Engineer: The target is a bacterial cold-shock protein: MITGTVKFFNADKGYGFITPESGGGDAFVHISAVERAGMSTLNKDQRVSYEMETDRRGKTSAVNLQAA

The starting antibody Fv is: VH: QVQLVQSGAEVKKPGASVKVSCKASGYTSTFRLFHWVRQAPGQGLEWMGYINLNDGDTKYNEKFKGKATMTSDTSASTAYMELSSLRSDDTAVYYCARLSPSAIAFAYWGQGTTVTVSS VL: DIVMTQSPSTLSASVGDRVTITCKASQSIDEFLAWYQQKPGKAPKLLISDADTLQSGVPSRFSGSGSGTEFTLTISSLQPDDFATYFCQQSFTATKTFGQGTKLEIK

The two are predicted to dock like this:
């Protein structure tokens, strides 16, 4: 599990980014991961834990979101 | 396993209001978003919005703002939708539905509540 | 809102036919598209999620394809149980939208 802070999330566009506490590049998050976690949205500066997953198209995104 | 049971059919006059309920059973503690979907007679499906039972957060389709008010009772795993100032064109079947965590699609549907608005 | 447009609106076919229903999105929705079957007086039933993922208990004659803006539902050999109305639905954003439906009728 990685811990990060939500940089922004736009539910109407369906995505946002999470800045990892450990540094490195921002993590892309799609609303599907938010909905899978039983949440409706993410808020700027919200602290979350997550894992990174690469799909069959080579796109890497945050999954398995939890409140941190 | 997961079941959504809705309140019974309602017949209302124009100008009245109605409150439809949707109760979840089974593995309800993991499914917190209740969506509402409308289907007028002979028509397609229209997404109306959702309520998150965890915190009461709602999102409405703009078309139904001012018409629909969504509330919940988290301890009862029950969502409610109130329709106000009913008109004949509010006659429809109103479904509650929930996303599957694995599918991100409406895998769970209530049986529907028929609301008929007639003079 | 993302507009979902289905074609055709009505499709007449015979048992054994191969049928294809198309759904177009007004913007890219990646693979976040579901297909539903609805019979009169019943709630919709989820057939396919994520454009091409067949749901448990759905016959293998149903398949989905597409990504981005164009998607298809195919029934490879139509059975009597398949005469129903079919809806696509995007789940790309928080606002969910459905196509207007395709009624599949006996020829």

What does the site look like?

Analyst: It spans the target's helical stretch around S32, E35 and R36, strand residue H30, and loops carrying A11 to K13, G38 to S40, and R56 and R57. VH faces the helix and S40, while VL meets H30, E35 and the other two loops. Numbering is sequential along each chain. Every structure and binding outcome here is computed, not measured.

Engineer: Do VL S91Q and T93F compromise recognition of the target?

Analyst: Yes, predicted recognition suffers badly. In CDR-L3, S91 grazes target H30 and I31, and T93 rests against target D12 and K13. The larger replacements may crowd this loop, but the candidate cannot be placed reliably, so that is only an inference. The starting design remains the current lead.

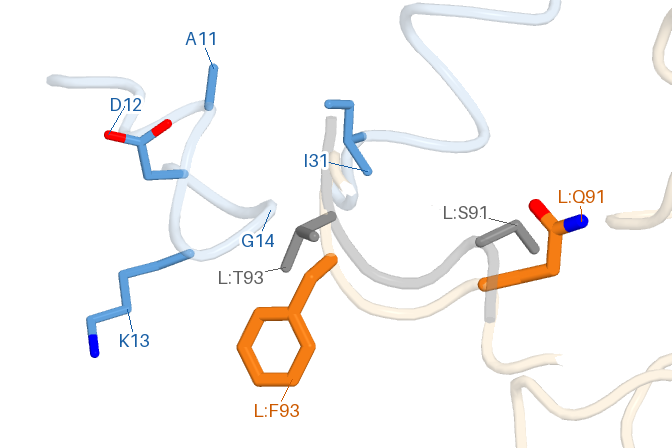
VL S91Q and T93F, old side chains gray and new ones orange, with target A11, D12, K13, G14 and I31 in blue. Here and below, any dashes link polar atoms that lie close in one sampled model; the description keeps to bonds found in a majority of the models.

Engineer: After VH F31Q and L33F, how well does this binder bind?

Analyst: Probably far better than before. In CDR-H1, L33 touches only target S40, whereas F33 spreads across E35, G38, M39 and S40. VH Q31 brushes the target where F31 has no lasting contact. Hydrogen bonds also appear from VH T30 to the target's R36 backbone and from VH N52 to target G38 and S40. The broad ring may seat VH more snugly, though either mutation could contribute. This candidate becomes the current lead.

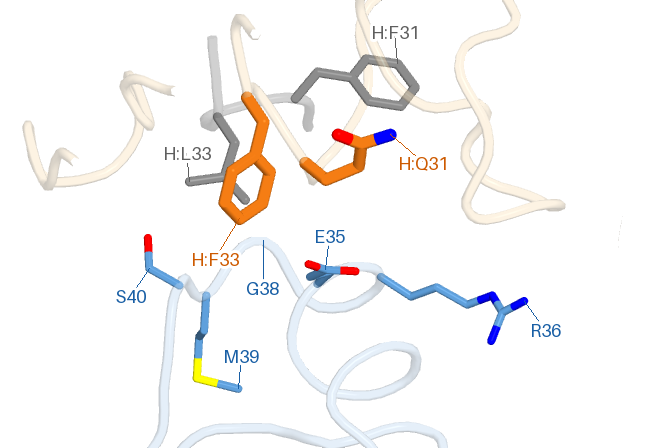
VH F31Q and L33F beside target E35, R36, G38, M39 and S40.

Engineer: Are VH P101Q and I104E tolerated without loss of affinity?

Analyst: Yes, predicted affinity is about unchanged. In CDR-H3, Q101 makes a backbone hydrogen bond to target R36, which proline only grazes. VH I104 lies against target S32, E35 and R36; glutamate keeps the S32 contact but brings a negative charge near E35. Gain and cost may cancel, and neither mutation is kept.

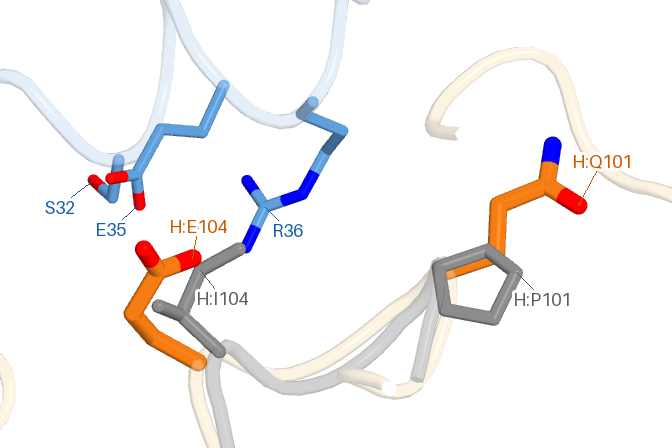
VH P101Q and I104E with target S32, E35 and R36.

Engineer: Categorise VH F33L with I104V: affinity-enhancing, affinity-reducing, or affinity-neutral.

Analyst: Strongly affinity-reducing, by prediction. Leucine shrinks the VH F33 footprint to target S40 alone, and VH N52 loses its hydrogen bonds to target G38 and S40. Valine touches the same helix residues as isoleucine, so the missing ring is the likelier cause. The current lead stands.

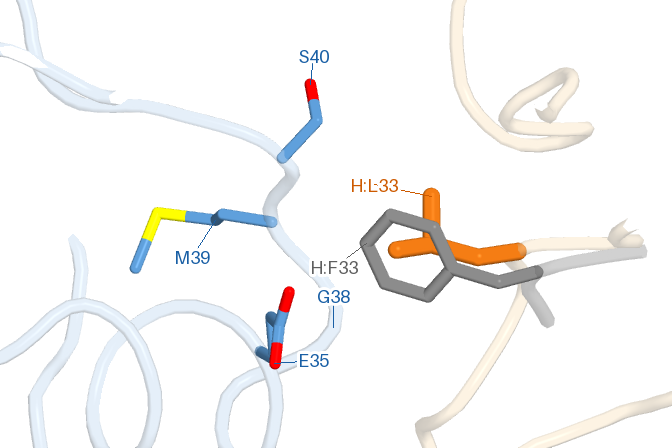
VH F33L with target E35, G38, M39 and S40.

Engineer: True or false: with VH D57N and VL A94Q, the binder no longer binds as well as the current lead.

Analyst: True, it is predicted to bind far less well. In CDR-H2, N57 still touches target S40 but lacks aspartate's hydrogen bond. VL Q94 keeps alanine's hold on target A11 and reaches I31 and the S40 backbone. However, VL T93 leaves target D12 and K13, and VH T30 loses its bond to target R36. The new contacts apparently do not repay those lost, and both mutations are dropped.

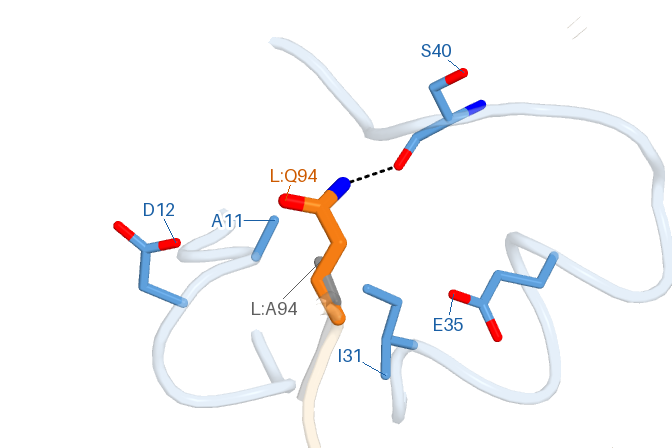
VL A94Q among target A11, D12, I31, E35 and S40.

Engineer: Do VL F32H and K96R make this binder stickier to the target?

Analyst: Yes, it is modelled as stickier. In CDR-L1, F32 leans on target H30 and S32; histidine gives up S32 but both touches H30 and hydrogen-bonds to it. In CDR-L3, arginine preserves lysine's salt bridge to target E35, and its flat guanidinium group may suit that carboxylate better. Either could explain the gain, which comes although VH F33 loses touch with target M39. Both join the current lead.

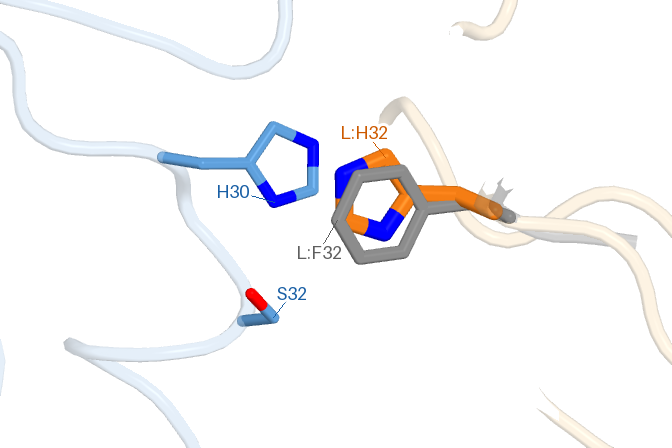
VL F32H beside target H30 and S32.

Engineer: Do VL A94F and R96G compromise recognition?

Analyst: Yes, severely, according to the prediction. VL A94 sits backbone to backbone with target A11, and VL R96 pairs with target E35. Glycine cannot make that salt bridge, and phenylalanine may be too bulky for alanine's place. No trustworthy arrangement emerges to separate these explanations, and the current lead stays.

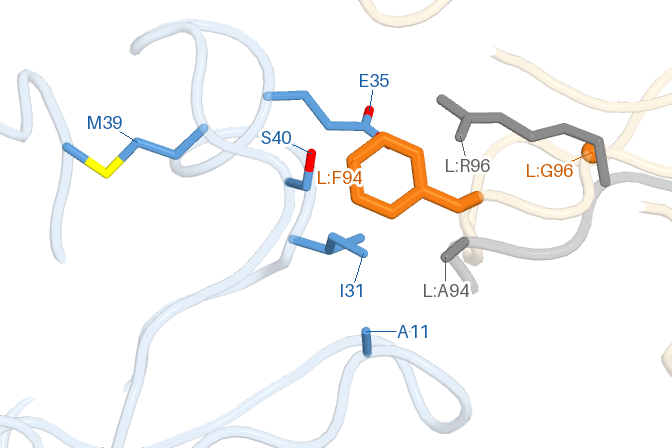
VL A94F and R96G with target A11, I31, E35, M39 and S40.

Engineer: After VH D55E and A103T, how well does it bind?

Analyst: Probably about as well as before. In CDR-H2, D55 hardly reaches target S40, while the longer glutamate hydrogen-bonds to it and touches M39. VH position 103 skims target R36 either way. Meanwhile, packing is lost between VH D57 and target S40, and between VH I104 and target R36, perhaps making an even trade. Neither mutation carries forward.

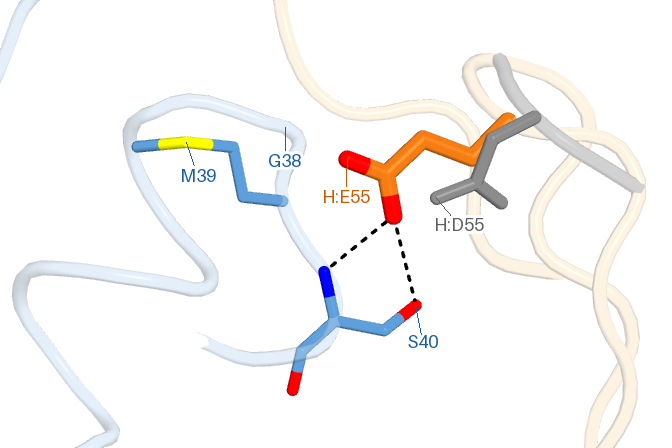
VH D55E near target G38, M39 and S40.

Engineer: Are VH S29F and I104V tolerated without loss of affinity?

Analyst: Yes, with computed affinity much the same. VH position 29 has no stable contact as serine or phenylalanine. Valine keeps target S32 but loses isoleucine's reach to E35 and R36, and the hydrogen bonds from VH T30 and S102 to target R36 disappear. These contacts seem dispensable here. The current lead is unchanged.

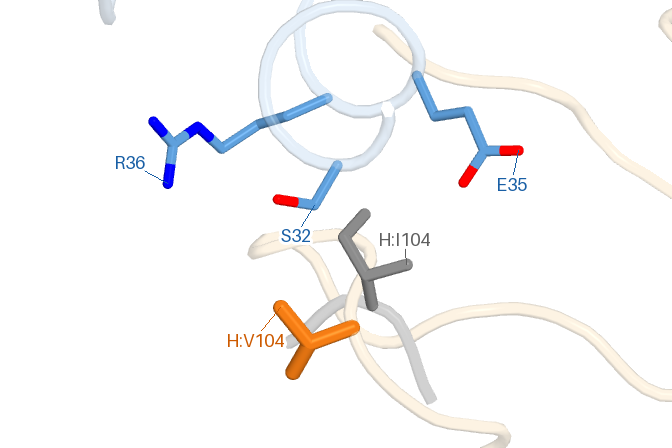
VH I104V facing target S32, E35 and R36.

Engineer: Is VH F33W with Y50M affinity-enhancing, affinity-reducing, or affinity-neutral?

Analyst: Affinity-reducing, by a large predicted margin. In the current lead, VH F33 rests on target E35 and S40, and VH Y50 just brushes S40. The candidate has no dependable modelled position. Tryptophan may be oversized, or methionine may remove support that tyrosine provides. Both are discarded.

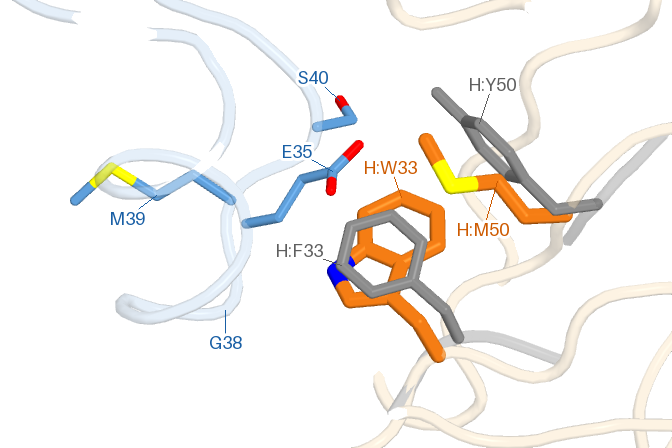
VH F33W and Y50M with target E35, G38, M39 and S40.

Engineer: True or false: with VH Q31D and I104D, it no longer binds as well as the current lead.

Analyst: False; it is expected to bind about as well. VH D31 loses glutamine's contact with target R36. VH D104 retains only S32 of isoleucine's target partners and puts a like charge near E35. VL H32 also loses its hydrogen bond to target H30. VH P101 gains a backbone bond to target R36 as VH S102 loses one, but the contacts do not explain why the cost is so small. Neither mutation is adopted.

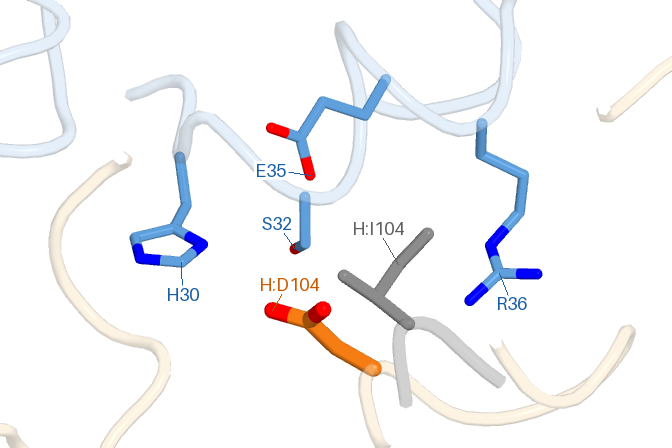
VH I104D with target H30, S32, E35 and R36.

Engineer: Do VL D52E and F92V make it stickier?

Analyst: No, it is predicted to be less sticky. In the current lead, D52 in CDR-L2 forms salt bridges with target R56 and R57, while glutamate holds only R56. VL V92 keeps the backbone hydrogen bond to target H30 but loses phenylalanine's packing against it. Either loss could matter, and the current lead stays.

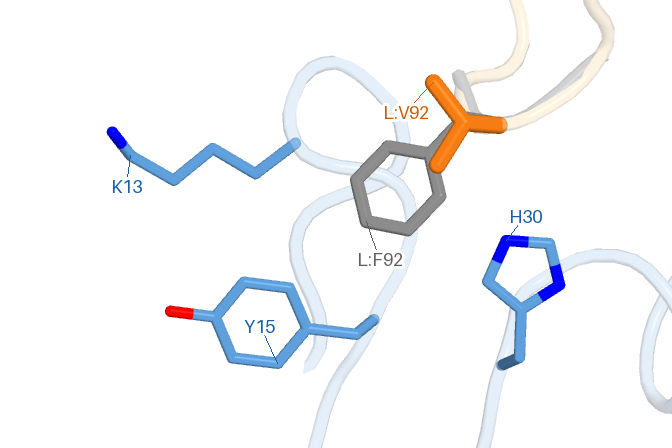
VL F92V near target K13, Y15 and H30.

Engineer: Do VH F33L and VL H32Y compromise recognition?

Analyst: Yes, modelled recognition falls sharply. Leucine keeps target E35 but loses the phenyl ring's contact with S40. Tyrosine lies against target H30 without histidine's hydrogen bond. A new bond from VH Y50 to the target's S40 backbone does not rescue the candidate. As with the earlier F33L pairing, the result suggests that the VH ring matters, and both mutations are dropped.

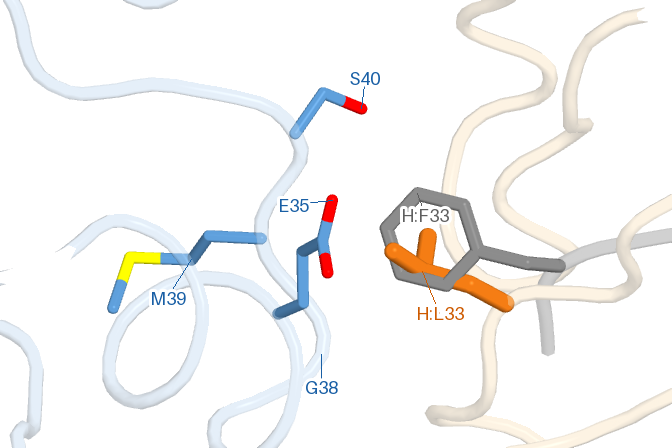
VH F33L beside target E35, G38, M39 and S40.

Engineer: After VH D55N and I104V, how well does it bind?

Analyst: Probably about as well as before. VH position 55 only skims target S40, charged or not, so its charge seems unimportant. Valine again keeps target S32 while letting go of E35 and R36. The current lead stands.

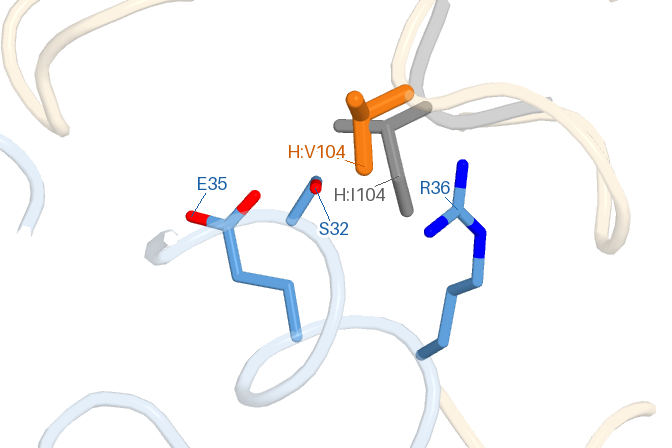
VH I104V with target S32, E35 and R36.

Engineer: Are VH S102T and I104V tolerated without loss of affinity?

Analyst: Yes, expected affinity holds about level. VH position 102 bonds to target R36 through its backbone, which threonine does as serine does. Valine once more touches only target S32. Its repeated tolerance points further to VH F33L as the cause of the drop when those two are paired. Neither mutation is kept.

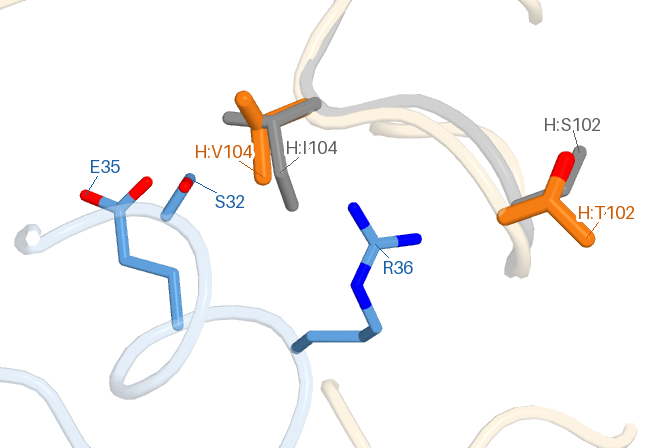
VH S102T and I104V alongside target S32, E35 and R36.

Engineer: Categorise VH I104Y with VL T93Y: affinity-enhancing, affinity-reducing, or affinity-neutral.

Analyst: Heavily affinity-reducing in the prediction. VH Y104 trades packing on target R36 for a hydrogen bond to E35. VL Y93 loses threonine's fit against target D12 and K13, only grazing the latter. Hydrogen bonds from VH T30, VH S102 and VL H32 vanish too. Either bulky ring may unsettle the interface, and the current lead remains.

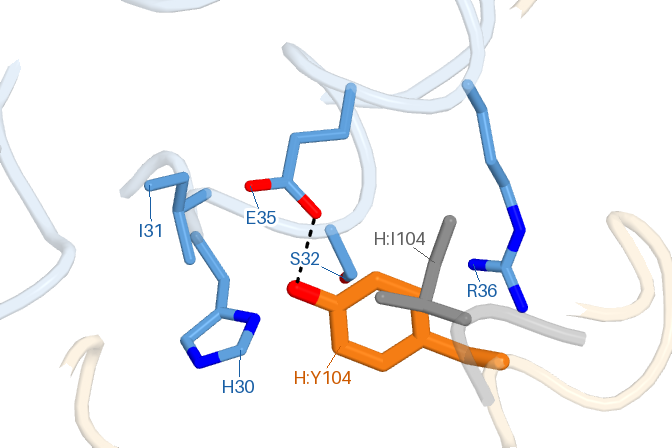
VH I104Y with target H30, I31, S32, E35 and R36.

Engineer: True or false: with VL D52P and S91G, it no longer binds as well as the current lead.

Analyst: False; predicted binding is about equal. Proline replaces aspartate's salt bridges to target R56 and R57 with simple packing on R56, and glycine, like serine, grazes target H30. VL E31 picks up a salt bridge to target R56 and VL F92 reaches target Y15, which may compensate, even as VH I104 loses some packing and VL H32 its hydrogen bond. Neither mutation carries forward.

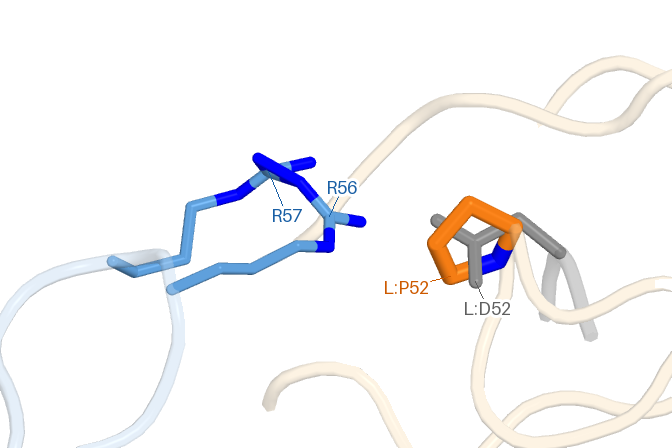
VL D52P beside target R56 and R57.

Engineer: Which design comes out best overall?

Analyst: The one carrying VH F31Q and L33F with VL F32H and K96R. It is predicted to bind far better than the start, with a confidently modelled interface: VH: QVQLVQSGAEVKKPGASVKVSCKASGYTSTQRFFHWVRQAPGQGLEWMGYINLNDGDTKYNEKFKGKATMTSDTSASTAYMELSSLRSDDTAVYYCARLSPSAIAFAYWGQGTTVTVSS VL: DIVMTQSPSTLSASVGDRVTITCKASQSIDEHLAWYQQKPGKAPKLLISDADTLQSGVPSRFSGSGSGTEFTLTISSLQPDDFATYFCQQSFTATRTFGQGTKLEIK

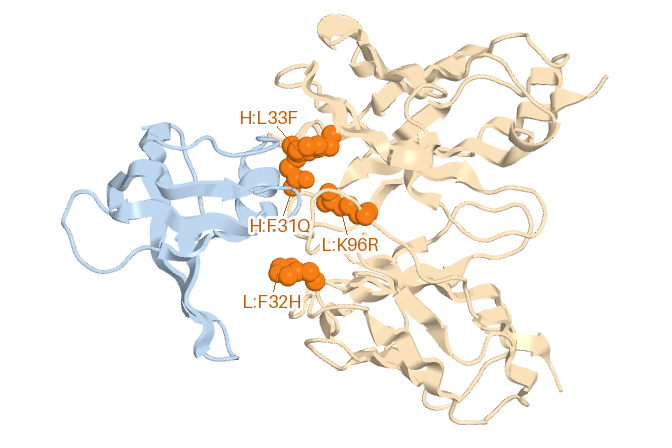
The whole final complex, target pale blue and binder pale orange, with side chains that differ from the start as orange spheres.

Engineer: What does this target want from a binder?

Analyst: Because mutations come in pairs, individual roles are inferred. The predictions most clearly favor phenylalanine at VH 33, against target E35 and S40, with VH N52 and D57 supplying hydrogen bonds to the S40 loop. Candidates with leucine or tryptophan at VH 33 fare much worse.

In VL, they favor H32 and F92 around target H30, a positive side chain at 96, here arginine, opposite target E35, and compact T93 and A94 along the target's A11 to K13 loop. Every candidate enlarging VL 93 or 94 fares much worse, so avoid bulk there. An acidic group near target R56 and R57 appears suitable, though it need not come from VL 52.

VH 55 and much of CDR-H3 are more forgiving. VH 104 accepts valine and even acidic residues, although tyrosine remains suspect. Extra hydrogen bonds alone promise no gain in predicted affinity when existing contacts are lost along the way.